Student: The target is barrier-to-autointegration factor, a small DNA-binding protein. Its sequence is MSSTSQKHRDFVAEPMGDKPVGTLAGIGEVLGKKLEEKGFDKAYVVLGQFLVLRKDESLFGEWLKETCGANARQARDCAGCLREWCDAFL

The starting antibody Fv, numbered sequentially along each chain, is VH: QVQLKQSGAELMKPGASVKISCKATGYSFAFEFMEWVKQRPGHGLEWIGEILPGFGFTNYNEKFKGKATLTADTSSNTAYMQLSSLTSEDSAVYYCARGSDFKNEGYYGWYLDFWGQGTSVTVSS VL: DIQLTQSPASLSASVGETVTITCRASGNIYDRLAWYQQKQGKSPQLLVYNADNLADGVPSRFSGSGSGTQYSLKINSLQPEDFGNYYCQHSYSLLLTFGGGTKLELK

Predicted structure:
Amino acid sequence: MSSTSQKHRDFVAEPMGDKPVGTLAGIGEVLGKKLEEKGFDKAYVVLGQFLVLRKDESLFGEWLKETCGANARQARDCAGCLREWCDAFL
Amino acid sequence: QVQLKQSGAELMKPGASVKISCKATGYSFAFEFMEWVKQRPGHGLEWIGEILPGFGFTNYNEKFKGKATLTADTSSNTAYMQLSSLTSEDSAVYYCARGSDFKNEGYYGWYLDFWGQGTSVTVSS
Amino acid sequence: DIQLTQSPASLSASVGETVTITCRASGNIYDRLAWYQQKQGKSPQLLVYNADNLADGVPSRFSGSGSGTQYSLKINSLQPEDFGNYYCQHSYSLLLTFGGGTKLELK
């Protein structure tokens, strides 16, 4: 809770719609560009990958590190953001 | 209320194909896995595969590749399973069920929390 | 793929008895194990998830235990409604695998 960013709180406050991938917690301009280059330009596409991995935060984090070079903190923040969004809206 | 309602019983001839439906209500159909399970008398439960409807992702038990095809229609919240080239070995009750995770102290399991009523398929010999 | 072996395949017991059904995995499944109950003519119902957590609405006379490759379902003080089939299931490696089942019959 106390380590939750404003970006995280903003993302989980509403349905994601067509929000760009860079609106996810942990995904800044550099990582977002790398994800876009691989076809992950919208947050919902990254959500799809999270769901395919059965919402397993560890497996998803490893995928994110391999796909766009996220560090451990960035991967943890993104996975936690997606998990909380799923808990709120699914 | 989560509910899964399956299509009715089917009496089929060998070599035919059959398509079973599973209509979901009460949850976010597009974003939750739908699982399919086969039950023959004396053979227990066998997992066939799963579909993530809104993303078109499927994952099959190797035993059922080429036999079963999973599809979904998110506009009608209905999942489908087609069985091809039917034989007597395909005579069974087929269930759809929702896959769900339960996190407990860092453990992630995948379990079937709501089940359809089953669809009996009988292939005449 | 990790296989599940249930024992016994069939068990006769009287109302009021305590019974234990076992499920053995061919490799470590890290507590990702569930138990299902199926009464005659009905769909299966989830009883236990993550090895030892009771699903909502399941009576406390049911309990799950185990770790690694060895898991058990215990039913204390059997009631008439407890007779039927029981299945274990694991979900390790993104595959779902069921045990062969245990039929619990009234003696």

What is the site like?

Tutor: The target offers a nonpolar helical patch at Gly48, Leu51 and Val52, a charged stretch from Arg54 to Glu57, and Arg83 and Leu90 near its C-terminus. All structures and binding effects here are computed by a model, not measured.

Student: What does heavy K103Y + Y108T do?

Tutor: It is predicted to boost binding and becomes the reference. In CDR-H3, Lys103 only grazes target Glu57, whereas Tyr103 packs against Glu57 and Arg83. A neutral ring plausibly suits these opposite charges. Thr108 gives up the old tyrosine's hydrogen bond to Glu57 and skims the surface.

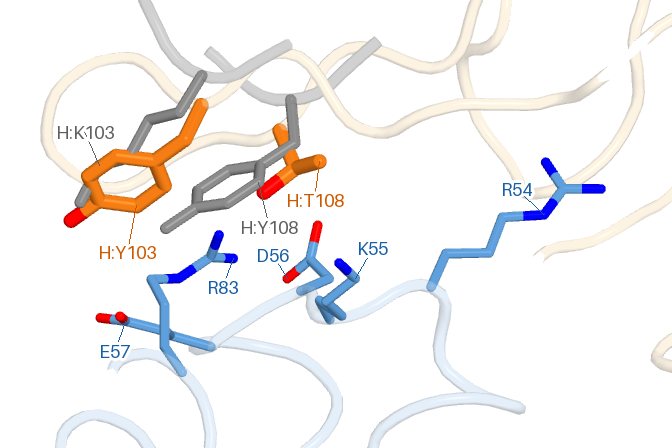
Heavy K103Y and Y108T near target Glu57 and Arg83, with old side chains gray, new ones orange and target residues blue. In every panel, a dashed line is a polar contact in that particular model; the text goes by what most predictions agree on, which may be fewer bonds.

Student: And heavy E32G + F57W with light L95G + L96N?

Tutor: That is expected to hurt badly, leaving no reliable pose. Heavy Phe57 in CDR-H2 rests on target Val52, where tryptophan may be too bulky. The other original residues only brush target Lys55 or Arg54, though glycines could loosen their loops. The cause remains unresolved.

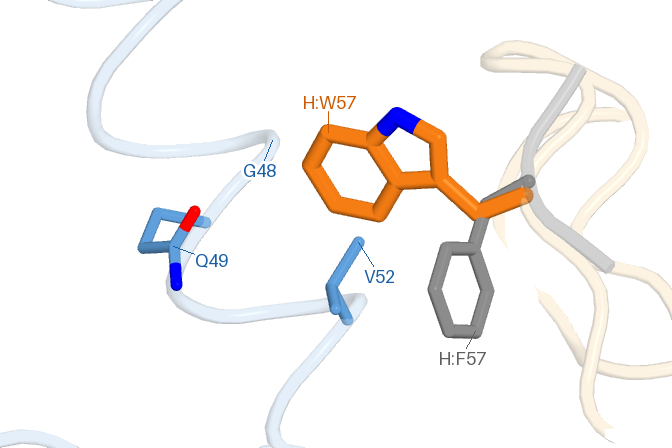
Heavy F57W, overlaid on the earlier pose, beside target Gly48, Gln49 and Val52.

Student: What about heavy F57Y + D101S + Y107I + W110F?

Tutor: This candidate is expected to help, and all its substitutions carry forward. Ser101 in CDR-H3 trades aspartate's salt bridges with target Lys55 and Arg83 for a hydrogen bond to Arg54's backbone, which a small hydroxyl side chain may reach easily. Tyr57 still covers target Val52, Phe110 still lies against Arg54, and position 107 has no lasting contact either way.

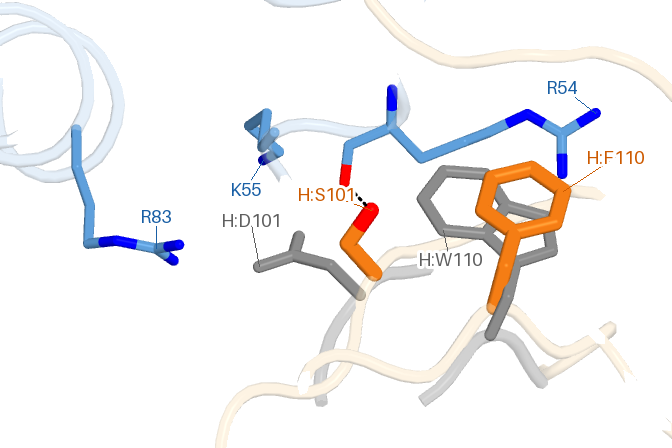
Heavy D101S and W110F with target Arg54, Lys55 and Arg83.

Student: How does heavy F55I + Y57F with light R32S + S93D fare?

Tutor: It is predicted to diminish binding sharply, and no dependable pose emerges. The heavy substitutions alter CDR-H2's packing on target Gly48, Leu51 and Val52. The light ones remove a positive charge near target Asp56 and add a negative one near Arg54. Shape or charge could be responsible.

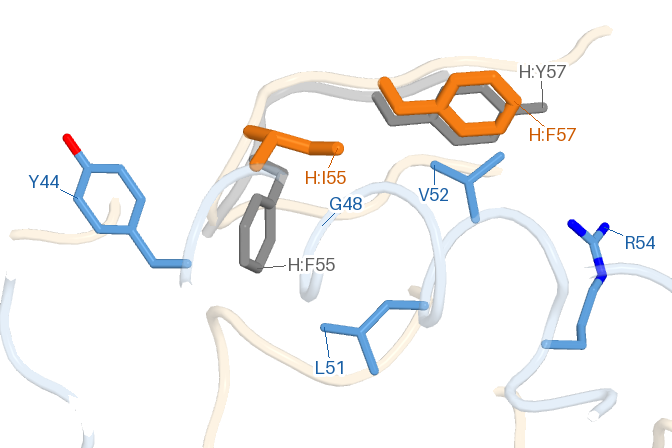
Heavy F55I and Y57F by target Gly48, Leu51 and Val52.

Student: What happens with heavy S28N + F55L and light Y30D + S93G?

Tutor: The set is predicted to boost binding, making it the reference. Heavy Leu55 keeps the packing on target Gly48 but loses Leu51. Heavy Asn28 and light Gly93 make only glancing contact, and light Asp30 nothing steady. Elsewhere, light Arg32 gains a salt bridge to target Asp56 and light Leu94 packs on Leu59, so the light chain may settle better.

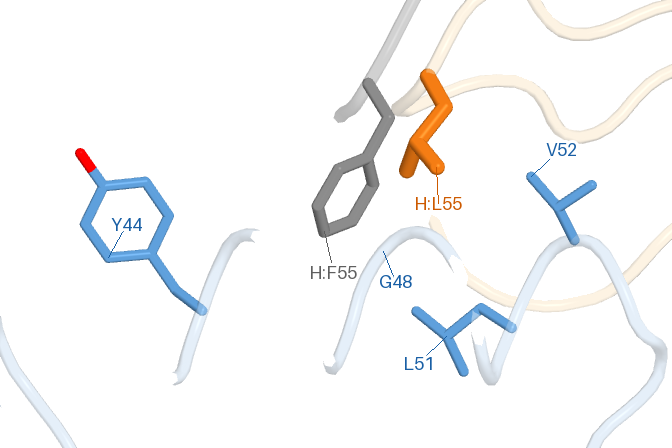
Heavy F55L near target Gly48 and Leu51.

Student: And heavy F31Y + Y57F + S101I + Y103S?

Tutor: They are expected to hurt. Ile101 packs on target Lys55 and Asp56 but loses serine's bond to the Arg54 backbone, while little Ser103 no longer covers Arg83. Those losses may outweigh the gains, which include Tyr31 in CDR-H1 reaching target Leu51 and heavy Glu32 pairing with Lys55.

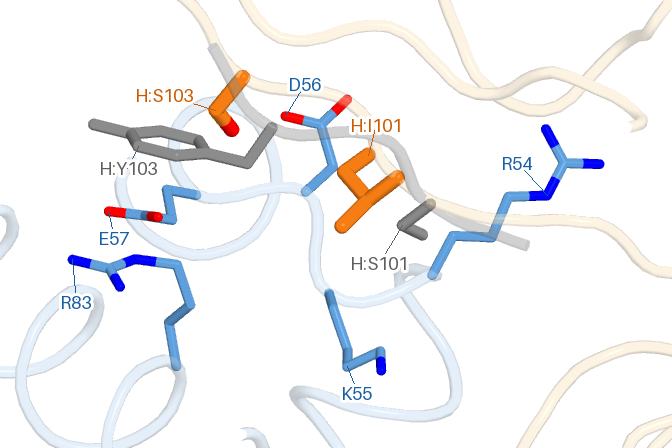
Heavy S101I and Y103S with target Arg54 through Glu57 and Arg83.

Student: What of heavy N28S + S101G + Y103K + F110W?

Tutor: The combination is predicted to diminish binding greatly. Gly101 loses the bond to target Arg54's backbone. Lys103 forms a salt bridge with Glu57 but brings positive charge close to Arg83, which may offset it. Trp110 still packs on Arg54, and Ser28 loses a faint touch on Leu90.

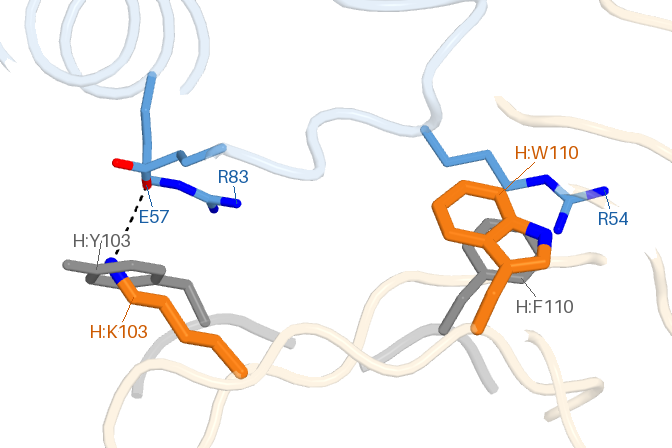
Heavy Y103K and F110W with target Arg54, Glu57 and Arg83.

Student: How about heavy F33I + L52F?

Tutor: This pair is expected to hurt. Phe33 in CDR-H1 spans target Val52 and Arg54, but isoleucine keeps only Arg54. Phe52 in CDR-H2 meets target Leu51 and Val52 just as leucine does, so the lost ring at 33 is the likelier cause.

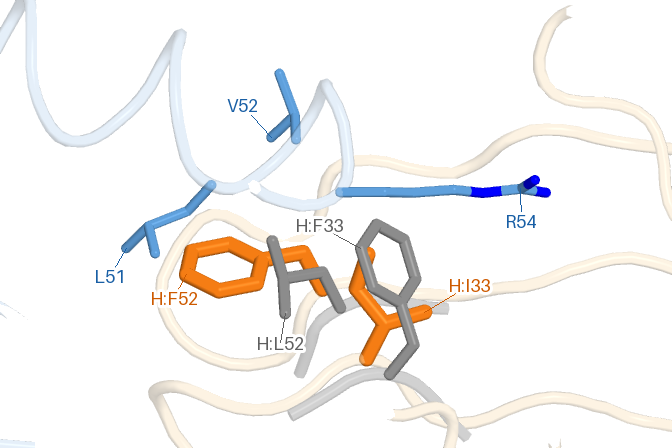
Heavy F33I and L52F against target Leu51, Val52 and Arg54.

Student: What does heavy N28R + Y57L + S101I + Y103L give?

Tutor: It is expected to hurt severely, with no trustworthy placement. It removes the rings on target Val52 and Arg83 together with the hydroxyl that bonds to Arg54's backbone. Aliphatic replacements may be poor substitutes, but their separate effects, and that of Arg28 near target Leu90, are unknown.

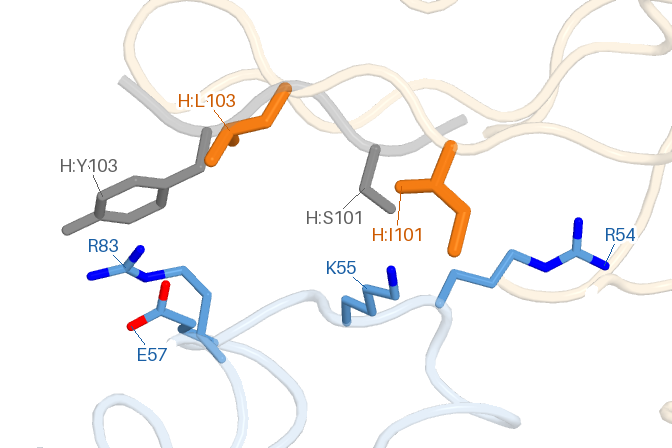
Heavy S101I and Y103L near target Arg54, Lys55, Glu57 and Arg83.

Student: And heavy F31Y + Y103N?

Tutor: These are predicted to diminish binding. Tyr31 packs on target Leu90 as phenylalanine does, and Asn103 keeps Arg83 while adding a hydrogen bond to Glu57. The contacts don't explain the decline.

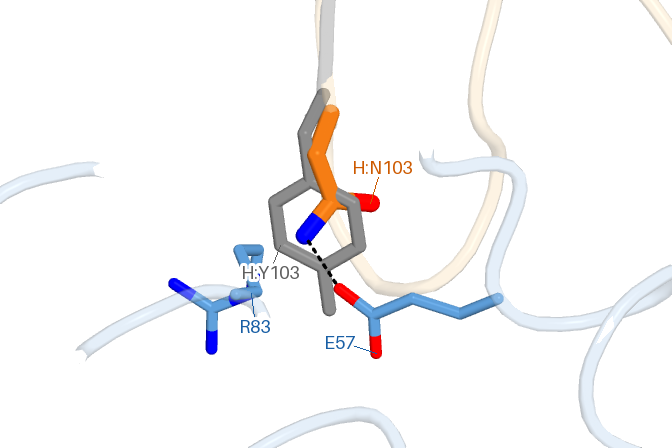
Heavy Y103N with target Glu57 and Arg83.

Student: What about heavy L52Y + L55W with light L94V + L96H?

Tutor: Together they are expected to hurt considerably, and the model finds no convincing pose. Larger rings in CDR-H2 may crowd target Gly48, Leu51 and Val52. In CDR-L3, Leu94 packs on target Leu53, Arg54 and Leu59, a spread that shorter valine may not cover. Leu96 has only a slight contact with Arg54 to lose.

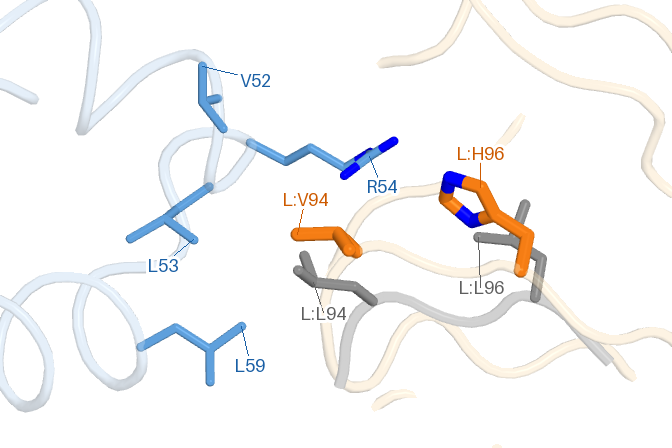
Light L94V and L96H near target Leu53, Arg54 and Leu59.

Student: How does heavy F33P + Y57F do?

Tutor: It is predicted to diminish binding. Proline loses Phe33's packing on both target Val52 and Arg54, while Phe57 stays on Val52. That points toward position 33, though tyrosine's missing hydroxyl could also matter.

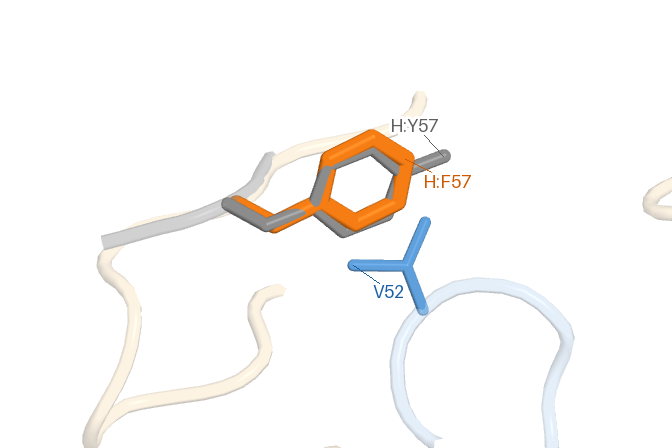
Heavy Y57F beside target Val52.

Student: And heavy N28M + F31W + F110Q with light G93W?

Tutor: This candidate is expected to hurt substantially, despite added packing. Heavy Met28 meets target Leu90, heavy Trp31 reaches Leu51, and light Trp93 rests on Leu59. Heavy Gln110 still contacts Arg54, but without a ring. That change or crowding may be responsible; the contacts alone don't say.

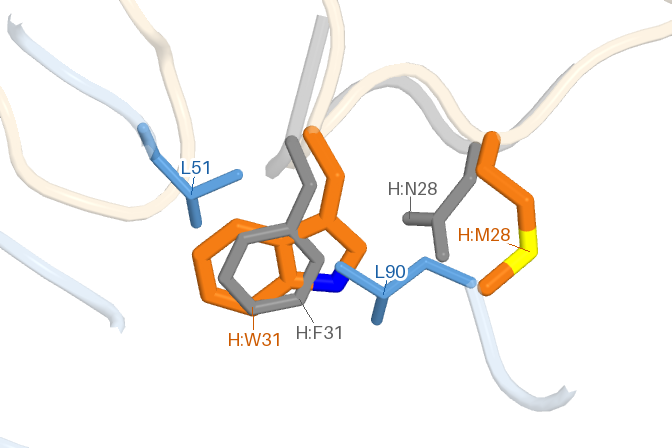
Heavy F31W and N28M with target Leu51 and Leu90.

Student: What does heavy F33R + Y57F do?

Tutor: It is predicted to diminish binding steeply. Arg33 hydrogen-bonds to the backbone of target Leu51 and Val52 but sits close to Arg54, and heavy Leu55 loses Gly48. The proline candidate also carries Y57F and fares less badly, so arginine accounts for the extra cost, probably through charge repulsion.

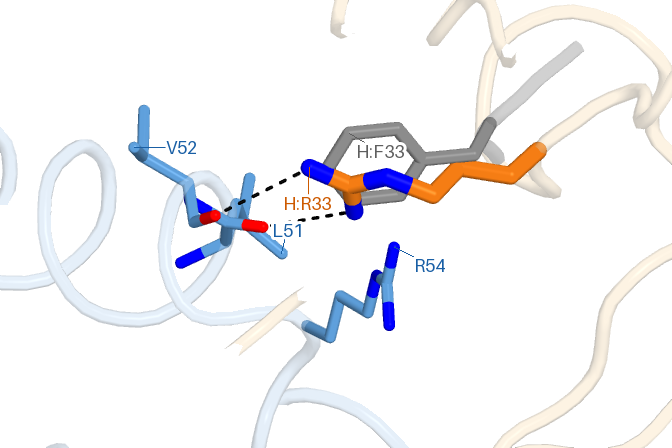
Heavy F33R with target Leu51, Val52 and Arg54.

Student: And heavy T108N + F110Q?

Tutor: They are expected to hurt a great deal. Asn108 keeps threonine's packing on target Asp56 and adds a hydrogen bond to Arg54's backbone, while Gln110 stays against Arg54. Both candidates with Gln110 fare poorly, suggesting that an aromatic face suits the arginine's flat, charged end, though neither isolates that substitution.

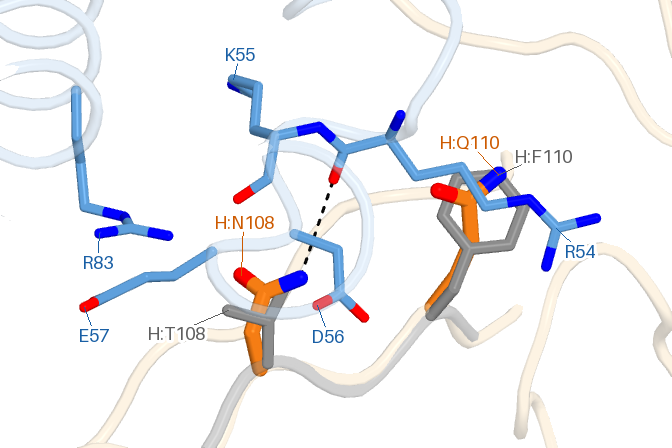
Heavy T108N and F110Q near target Arg54 and Asp56.

Student: Which design comes out best?

Tutor: The reference carrying heavy S28N + F55L + F57Y + D101S + K103Y + Y107I + Y108T + W110F and light Y30D + S93G. It is predicted to bind far better than the start, with moderate confidence in its interface. Its sequence is VH: QVQLKQSGAELMKPGASVKISCKATGYNFAFEFMEWVKQRPGHGLEWIGEILPGLGYTNYNEKFKGKATLTADTSSNTAYMQLSSLTSEDSAVYYCARGSSFYNEGITGFYLDFWGQGTSVTVSS VL: DIQLTQSPASLSASVGETVTITCRASGNIDDRLAWYQQKQGKSPQLLVYNADNLADGVPSRFSGSGSGTQYSLKINSLQPEDFGNYYCQHSYGLLLTFGGGTKLELK

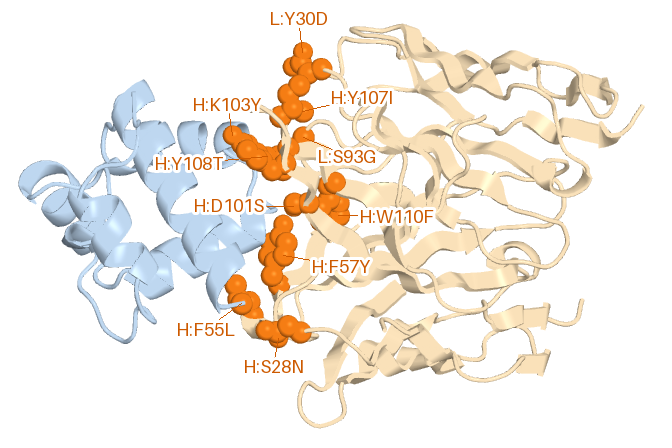
The final complex, with the target pale blue, the binder pale orange and side chains that differ from the start as orange spheres.

Student: So what does this target want?

Tutor: The predictions favor surrounding target Arg54 with aromatics at heavy 33 and 110, a salt bridge from heavy Glu50, and hydrogen bonds to its backbone from heavy Ser101 and light Leu94. On the nonpolar patch, they favor leucines at heavy 52 and 55 and tyrosine at 57. Heavy Phe31 covers target Leu90, heavy Tyr103 covers Arg83, and heavy Thr108 and light Arg32 meet Asp56.

They disfavor positive charge beside Arg54 or Arg83, losing the rings at heavy 33, 103 or 110, and extra bulk in CDR-H2. Because the substitutions come in groups, these preferences are inferences, and added contacts alone do not ensure better predicted binding.